Student: What surface does this nanobody cover on its target, a DUF7455 domain-containing protein from Actinomycetes?

The target: MNVSSVLNQSASQAVEPLNVADRCDLCGARAYMRAVLMNGPLLFCAHHGKANLEALRAQALRIDDFTDELD

The starting nanobody: QVQLQESGGGLVQPGGSLRLSCAASGFTFRPIAMYWVRQAPGEGREWVSVIRIRRDRTYYADSVKGRFTIARDNVKNTLYLLMDSLKSDDTAVYYCAAFVFNRETDLLSFHWGQGTQVTVSS

The two are predicted to dock like this:
């Protein structure tokens, strides 16, 4: 058994949260999604992130989706 | 309506240099990222270099680091790949590509050019 698999929270702790200072690259609103590309992250508000999820998944190594933090 | 047109390919001897250009049009505003990708005969596509417009970050494949330079002219909407110290392994069709935001639809899309042939042979 791997140490990281014993601690379910270890996978979530490897992903840095987004905060109010993190802004959507398309419109400047607060970012709630991060698409990690080979050349670094792009940040998106919930609207633009959800609207473009398919296109982002086609190019991203990983998508960090924090949109569930919205009511 | 996004259009990408590559030019500057050709035949060059090992150790030589070339500059590839990619003219871009049809954007509602500046692209998010632009790419050079190559495909050698009988092989899959290989990402060569990427420039991210907003943060001005560049990436290079290990096989081209120190020899190739990606650059962009925002005024002319043109992407360049400056290739030095060319080797036979660099022989391929080189494609320009762009990740673009369409402000009218709020959608991103990825676009490819037609490619330009680079042949490195003695």
């Amino acid at each position: 058994m791997n140490v990281s698999s014993v601690l379910n929270q270890s996978a979530s702790q490897a992903v840095e949260p987004l905060n109010v200072a993190d802004r959507c690259d398309l419109c400047g609103a607060r970012a709630y999604m991060r698409a990690v590309l080979m050349n670094g992250p792009l940040l998106f508000c919930a609207h633009h992130g959800k609207a473009n999820l398919e296109a982002l998944r086609a190019q991203a190594l990983r998508i960090d989706d924090f949109t569930d933090e919205l009511d | 309506q996004v259009q990408l047109q590559e030019s500057g390919g050709g035949l060059v001897q090992p150790g030589g240099s070339l500059r590839l250009s990619c003219a871009a049009s049809g954007f509602t505003f500046r692209p998010i990222a632009m790419y050079w990708v190559r495909q050698a005969p009988g092989e899959g596509r290989e990402w060569v270099s990427v420039i991210r417009i907003r943060r001005d970050r560049t990436y290079y494949a290990d096989s081209v680091k120190g020899r190739f330079t990606i650059a962009r002219d925002n005024v002319k909407n043109t992407l360049y790949l400056l290739m030095d110290s060319l080797k036979s392994d660099d022989t391929a069709v080189y494609y320009c590509a762009a990740f673009v935001f369409n402000r009218e639809t709020d959608l991103l899309s990825f676009h490819w050019g037609q490619g330009t042939q680079v042949t490195v042979s003695s």

Tutor: It covers a hydrophobic patch of target Leu26, Leu42, Phe44 and Leu56. Around it lie the target's loop residues Asp25 and Asn39 and its helical His47, His48, Asn52 and Gln59. All structures and outcomes here are computed, not measured. Numbering is sequential along each chain, without an antibody scheme, and residues are the binder's unless called the target's.

Student: Leu107 in CDR3 grazes target Ala51 and Asn52. Should L107D go into affinity maturation?

Tutor: No; it is predicted to undermine binding. No reliable pose emerges, so the cause is unclear.

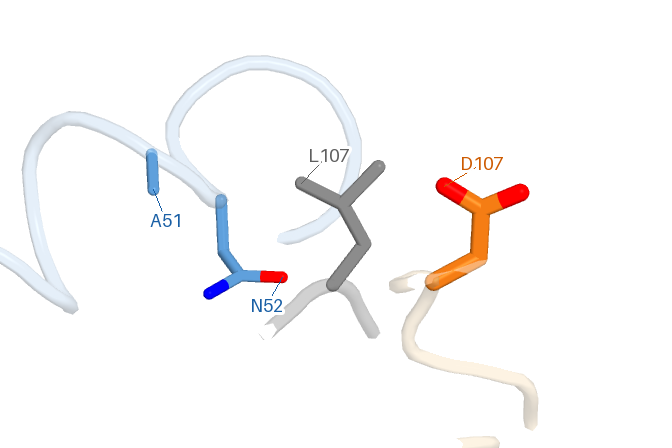
L107D, with the old side chain gray, the new one orange, and target Ala51 and Asn52 blue. In every panel, a dashed line is a polar contact in that particular model; the text goes by what most predictions agree on, which may be fewer bonds.

Student: Phe110 rests against target Gln59. Is binding up, down or flat after F110I?

Tutor: Down, by prediction. The variant cannot be placed confidently, leaving no contacts to interpret.

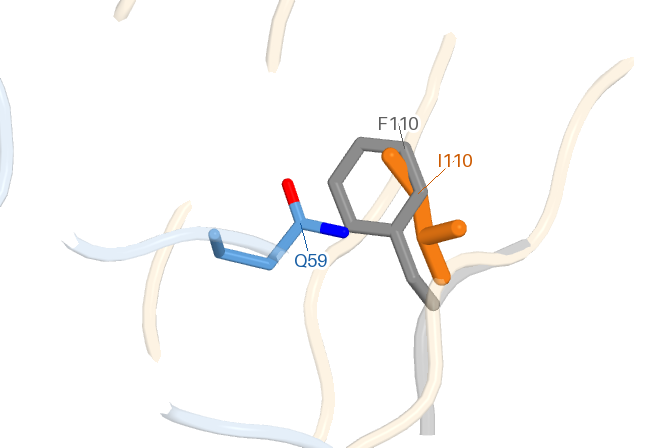
F110I overlaid on the earlier pose, beside target Gln59.

Student: In CDR2, Arg54 leans on target Asp25, while Arg57 and Thr58 make no lasting contact. What is the consequence of R54S, R57S and T58H together?

Tutor: Enhanced predicted binding, making this the working design, on which new mutations build. Ser54 hydrogen-bonds to target Asp25, and Arg55 to the target's Arg23 backbone, while Val50 leaves target Asn39. Ser57 and His58 have no steady partners. A small hydroxyl may suit the acidic loop, but no mutation can be credited alone.

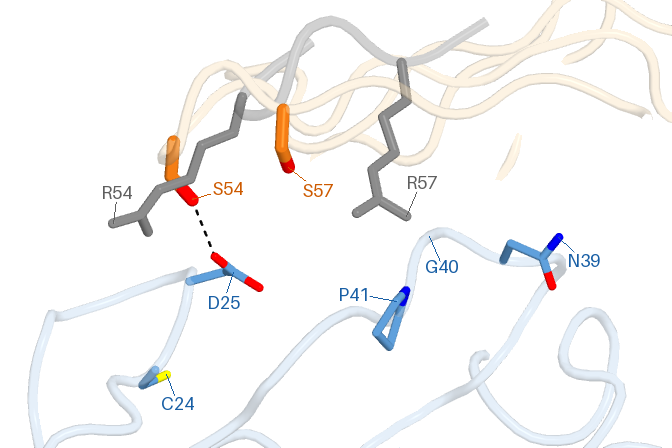
R54S and R57S, with target Asp25, Asn39 and Pro41.

Student: Ala33 touches target Leu42, Glu104 has no steady partner, and Phe110 meets target Gln59. Would you expect A33T, E104R and F110I to help?

Tutor: No, they are expected to hinder engagement. Thr33 and Ile110 only skim those partners, Arg104 finds none, and Ile32, Arg52 and Tyr59 each lose a contact. Looser packing may be responsible.

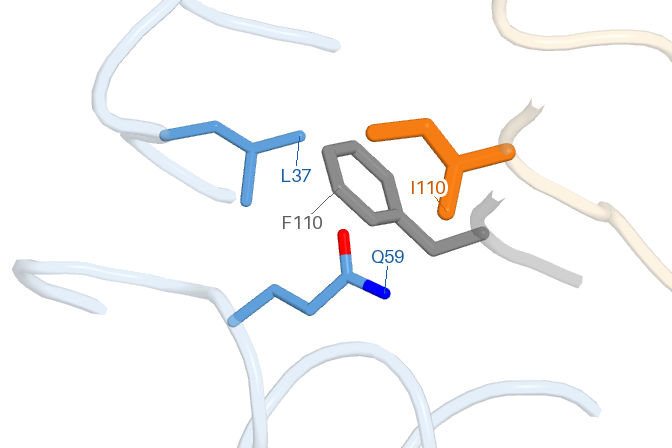
F110I, with target Leu37 and Gln59.

Student: Phe99 nestles among target Leu37, Leu42, Leu56 and Gln59. Does F99L make the binder less effective?

Tutor: Yes, far less effective in the prediction, with no dependable pose. Leucine probably cannot span this patch as the ring does.

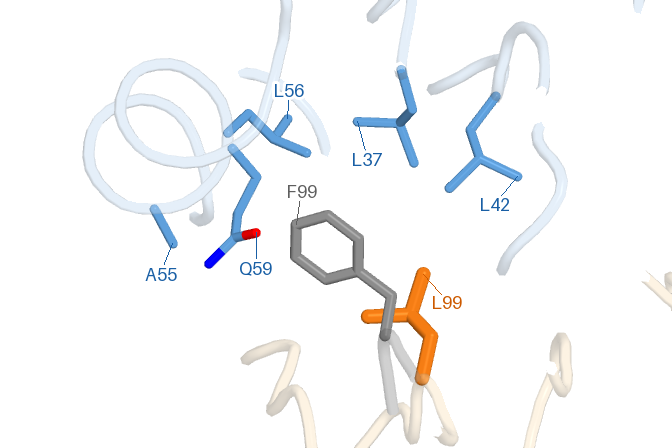
F99L, with target Leu37, Leu42, Leu56 and Gln59.

Student: Does F99Y, keeping a ring among those residues, weaken or strengthen binding?

Tutor: It weakens modelled binding. Tyr99 keeps the other partners but loses target Leu56, while Ala33 and Arg52 lose target Leu42. The hydroxyl may fit poorly among leucines.

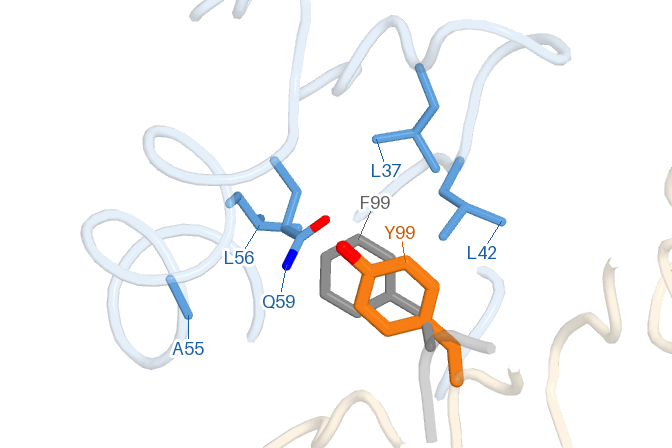
F99Y, with target Leu37, Leu42, Leu56 and Gln59.

Student: Arg30 in CDR1 hydrogen-bonds to the target's Leu26 backbone. Should R30K be carried forward?

Tutor: No; it seems to undermine computed binding. Lys30 holds no steady contact. Both residues are positive, so arginine's reach and multiple hydrogen-bond donors probably matter.

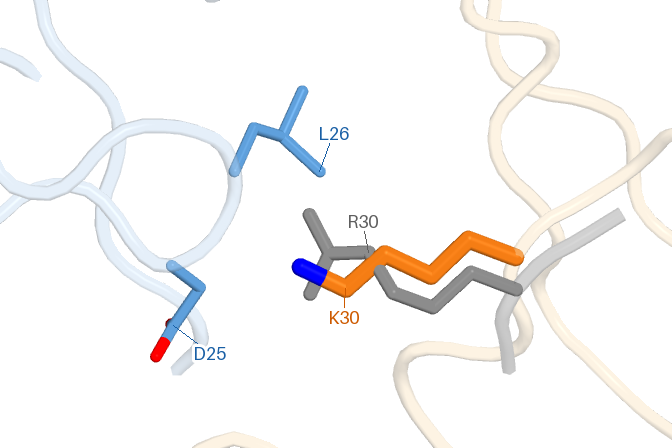
R30K, with target Asp25 and Leu26.

Student: Phe101 lies against target Leu26 and His48. Up, down or flat after F101I?

Tutor: Predicted binding goes down. Ile101 keeps only target Leu26, and Asp106 loses its hydrogen bond to target His47. The ring may brace CDR3 against the helix.

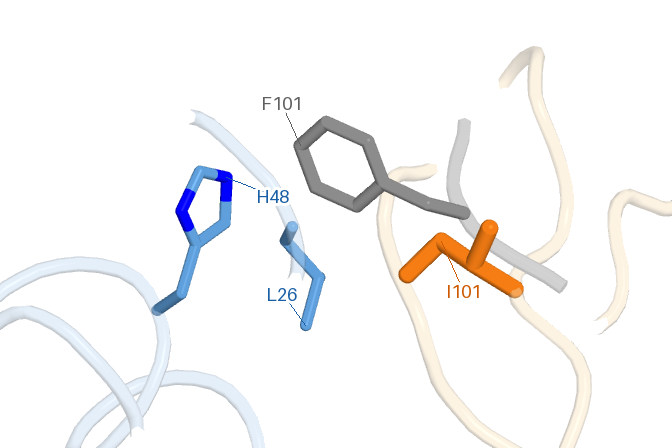
F101I, with target Leu26 and His48.

Student: Leu108 contacts target Leu26, Phe44, Asn52 and Leu56, and its backbone hydrogen-bonds to that asparagine. How would you summarise L108W?

Tutor: Greatly reduced predicted binding, without a trustworthy pose. Tryptophan is probably too bulky for this site.

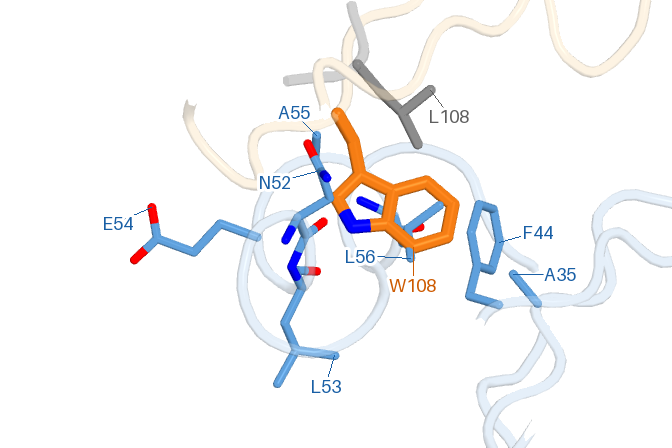
L108W overlaid on the earlier pose, with target Phe44, Asn52 and Leu56.

Student: Ala33 sits on target Leu42. Would A33L help engagement?

Tutor: No, predicted engagement seems unaffected, so alanine stays. Leu33 keeps that contact and Val50 regains target Asn39, but Ile32 and Arg52 lose contacts, including Arg52's salt bridge to target Asp25. Gains and losses may cancel.

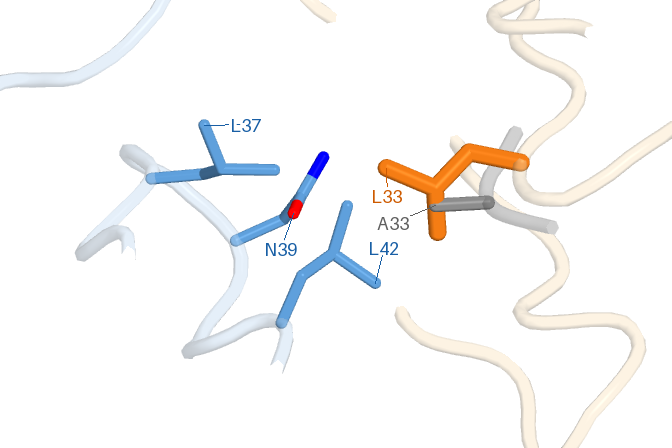
A33L, with target Leu37, Asn39 and Leu42.

Student: Tyr35 presses against target Leu37. Does Y35H make the binder less effective?

Tutor: Yes, according to the prediction. His35 hydrogen-bonds to target Asn39 instead, and Tyr59 loses target Gly40. The new bond apparently does not repay the lost packing.

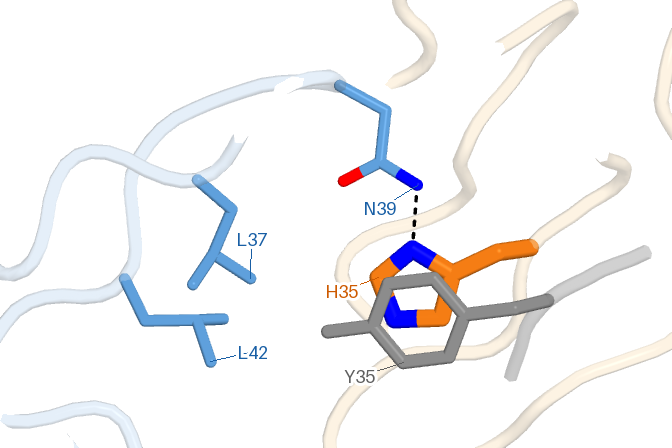
Y35H, with target Leu37, Asn39 and Leu42.

Student: Does Y35R, replacing the same tyrosine, weaken or strengthen binding?

Tutor: It weakens computed binding. Arg35 merely brushes target Asn39 and Gln59, and Phe99 loses target Leu56. A flexible, charged chain seems a poor substitute for the ring.

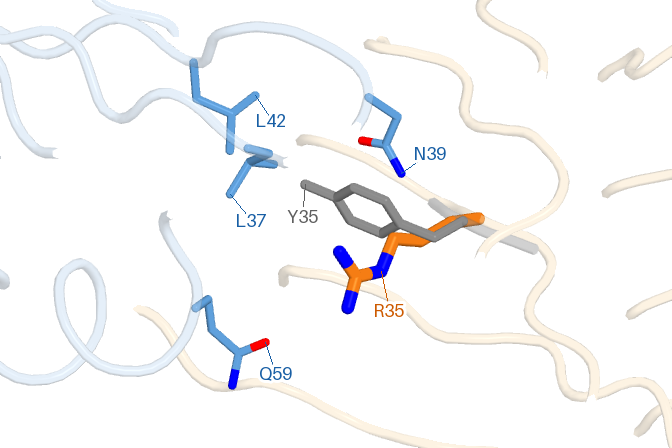
Y35R, with target Leu37, Asn39 and Gln59.

Student: Ser54 bonds to target Asp25, Phe101 meets target Leu26 and His48, and Leu107 skims target Ala51 and Asn52. Should S54K, F101I and L107Y advance together?

Tutor: No; this trial is predicted to undermine binding. Lys54 lies along target Asp25 to Cys27, Tyr107 remains peripheral, and Arg30 loses its hydrogen bond. Contacts with the target's histidines suffer as with F101I alone, so that mutation probably contributes.

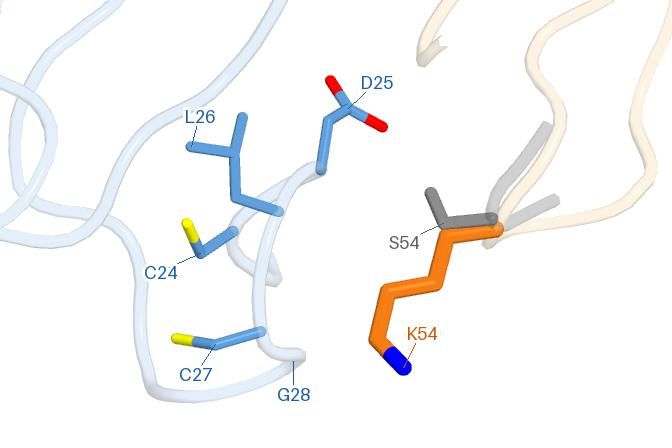
S54K, with target Asp25, Leu26 and Cys27.

Student: Arg52 salt-bridges target Asp25, bonds to the target's Pro41 backbone and touches target Leu42. Ser54 shares that aspartate, and Leu108 fills the hydrophobic patch. Up, down or flat after R52N, S54R and L108S?

Tutor: Down, as modelled. Asn52 hydrogen-bonds to target Asp25, Arg54 to the target's Cys24 backbone, and Ser108 to target Asn52. These bonds probably cannot replace the leucine's packing and the salt bridge, though the effects cannot be separated.

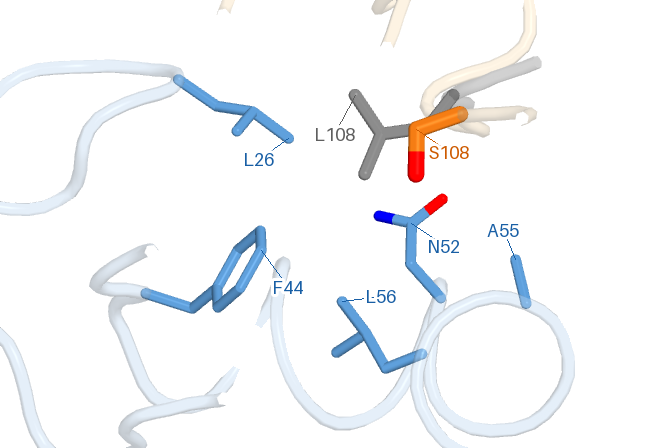
L108S, with target Leu26, Phe44, Asn52 and Leu56.

Student: Back to Ala33, against target Leu42. What is the consequence of A33E?

Tutor: Enhanced predicted binding, and it joins the working design. Glu33 only grazes target Leu37 and Asn39, but the pose shifts. Arg30 and Arg52 gain hydrogen bonds to the target backbone at Asp25 and Gly40 respectively, and Ser57's backbone bonds to target Asn39. Arg52 and Ser54 release target Asp25. The benefit plausibly comes from this reseating.

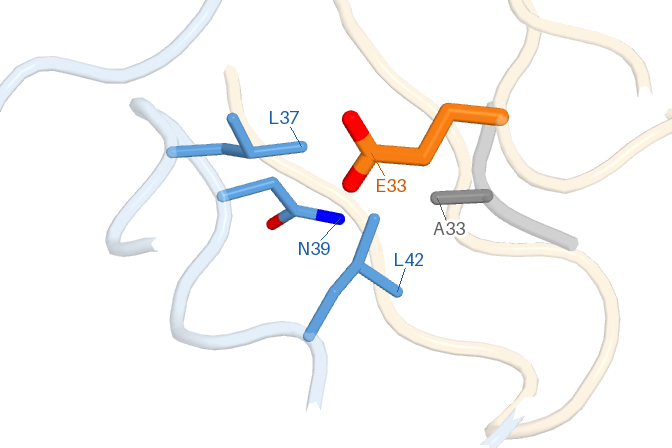
A33E, with target Leu37, Asn39 and Leu42.

Student: Tyr35 now has no steady target contact. Would you expect Y35L to help?

Tutor: No, it is expected to hinder engagement. Leu35 hardly reaches target Asn39. Glu33 and Ser54 gain hydrogen bonds, but Arg30 and Arg52 lose their new ones. Tyrosine may support the pose indirectly.

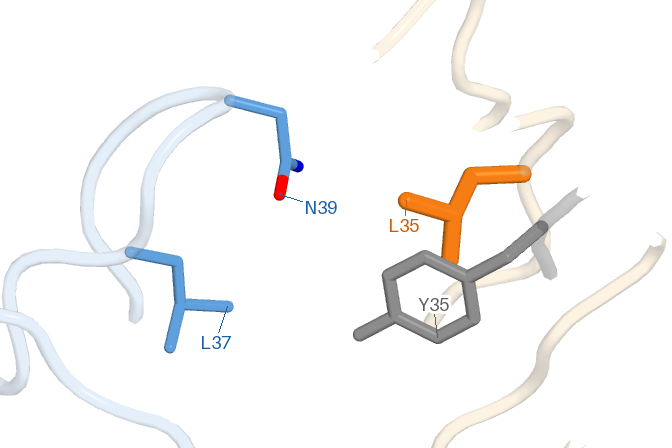
Y35L, with target Leu37 and Asn39.

Student: Phe110 still rests on target Gln59. Does F110L make the binder less effective?

Tutor: No, it is predicted to be more effective, and becomes the working design. Leu110 only brushes target Gln59, while Arg55 gains a hydrogen bond to the target's Pro41 backbone. The contacts do not clearly explain why leucine helps where isoleucine hurt; both the branching and the surrounding design differ.

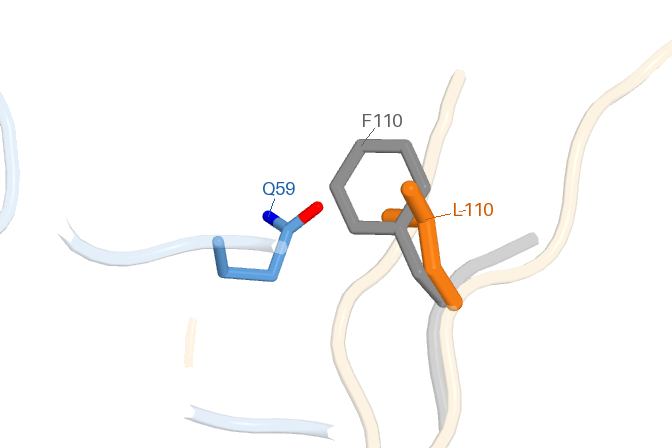
F110L, with target Gln59.

Student: Glu33 scarcely touches target Leu37 and Asn39. Does reverting it with E33A weaken or strengthen binding?

Tutor: It sharply weakens predicted binding, and the pose becomes uncertain. Glutamate may stabilise the shifted arrangement, though its sparse contacts do not show how.

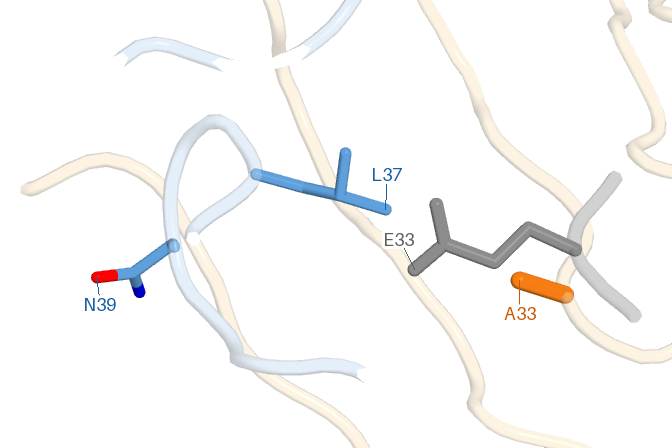
E33A, with target Leu37 and Asn39.

Student: Which design comes out best overall?

Tutor: The one carrying A33E, R54S, R57S, T58H and F110L. Its predicted binding is far better than the starting design's, with moderate confidence in the interface.

Its sequence: QVQLQESGGGLVQPGGSLRLSCAASGFTFRPIEMYWVRQAPGEGREWVSVIRISRDSHYYADSVKGRFTIARDNVKNTLYLLMDSLKSDDTAVYYCAAFVFNRETDLLSLHWGQGTQVTVSS

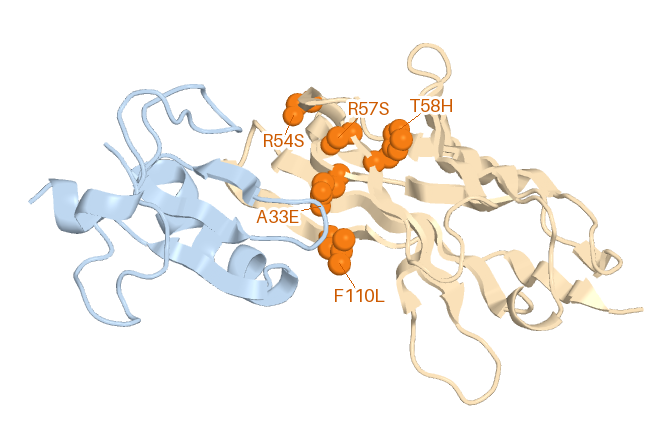
The final complex, with the target pale blue, the binder pale orange and side chains changed from the start as orange spheres.

Student: So what does this target want from a binder?

Tutor: The predictions favor closely fitted hydrophobic side chains in CDR3: Phe99 against target Leu56 and Gln59, Phe101 against target Leu26 and His48, and Leu108 on the patch around target Phe44. Ile32 adds packing from CDR1.

Around that core, they favor Asp106 hydrogen-bonding to target His47 and His48, and arginines at 30, 52 and 55 bonding to the target backbone, with Arg55 also salt-bridging target Asp25. Glu33, Tyr35 and Leu110 are preferred in the final pose despite little direct contact, while Ser54, Ser57 and His58 are supported only as a group.

They disfavor aliphatic replacements for the rings at 99 and 101, a hydroxyl at 99, tryptophan's bulk at 108, lysine at 30, aspartate at 107, isoleucine at 110, and giving up core packing for extra hydrogen bonds.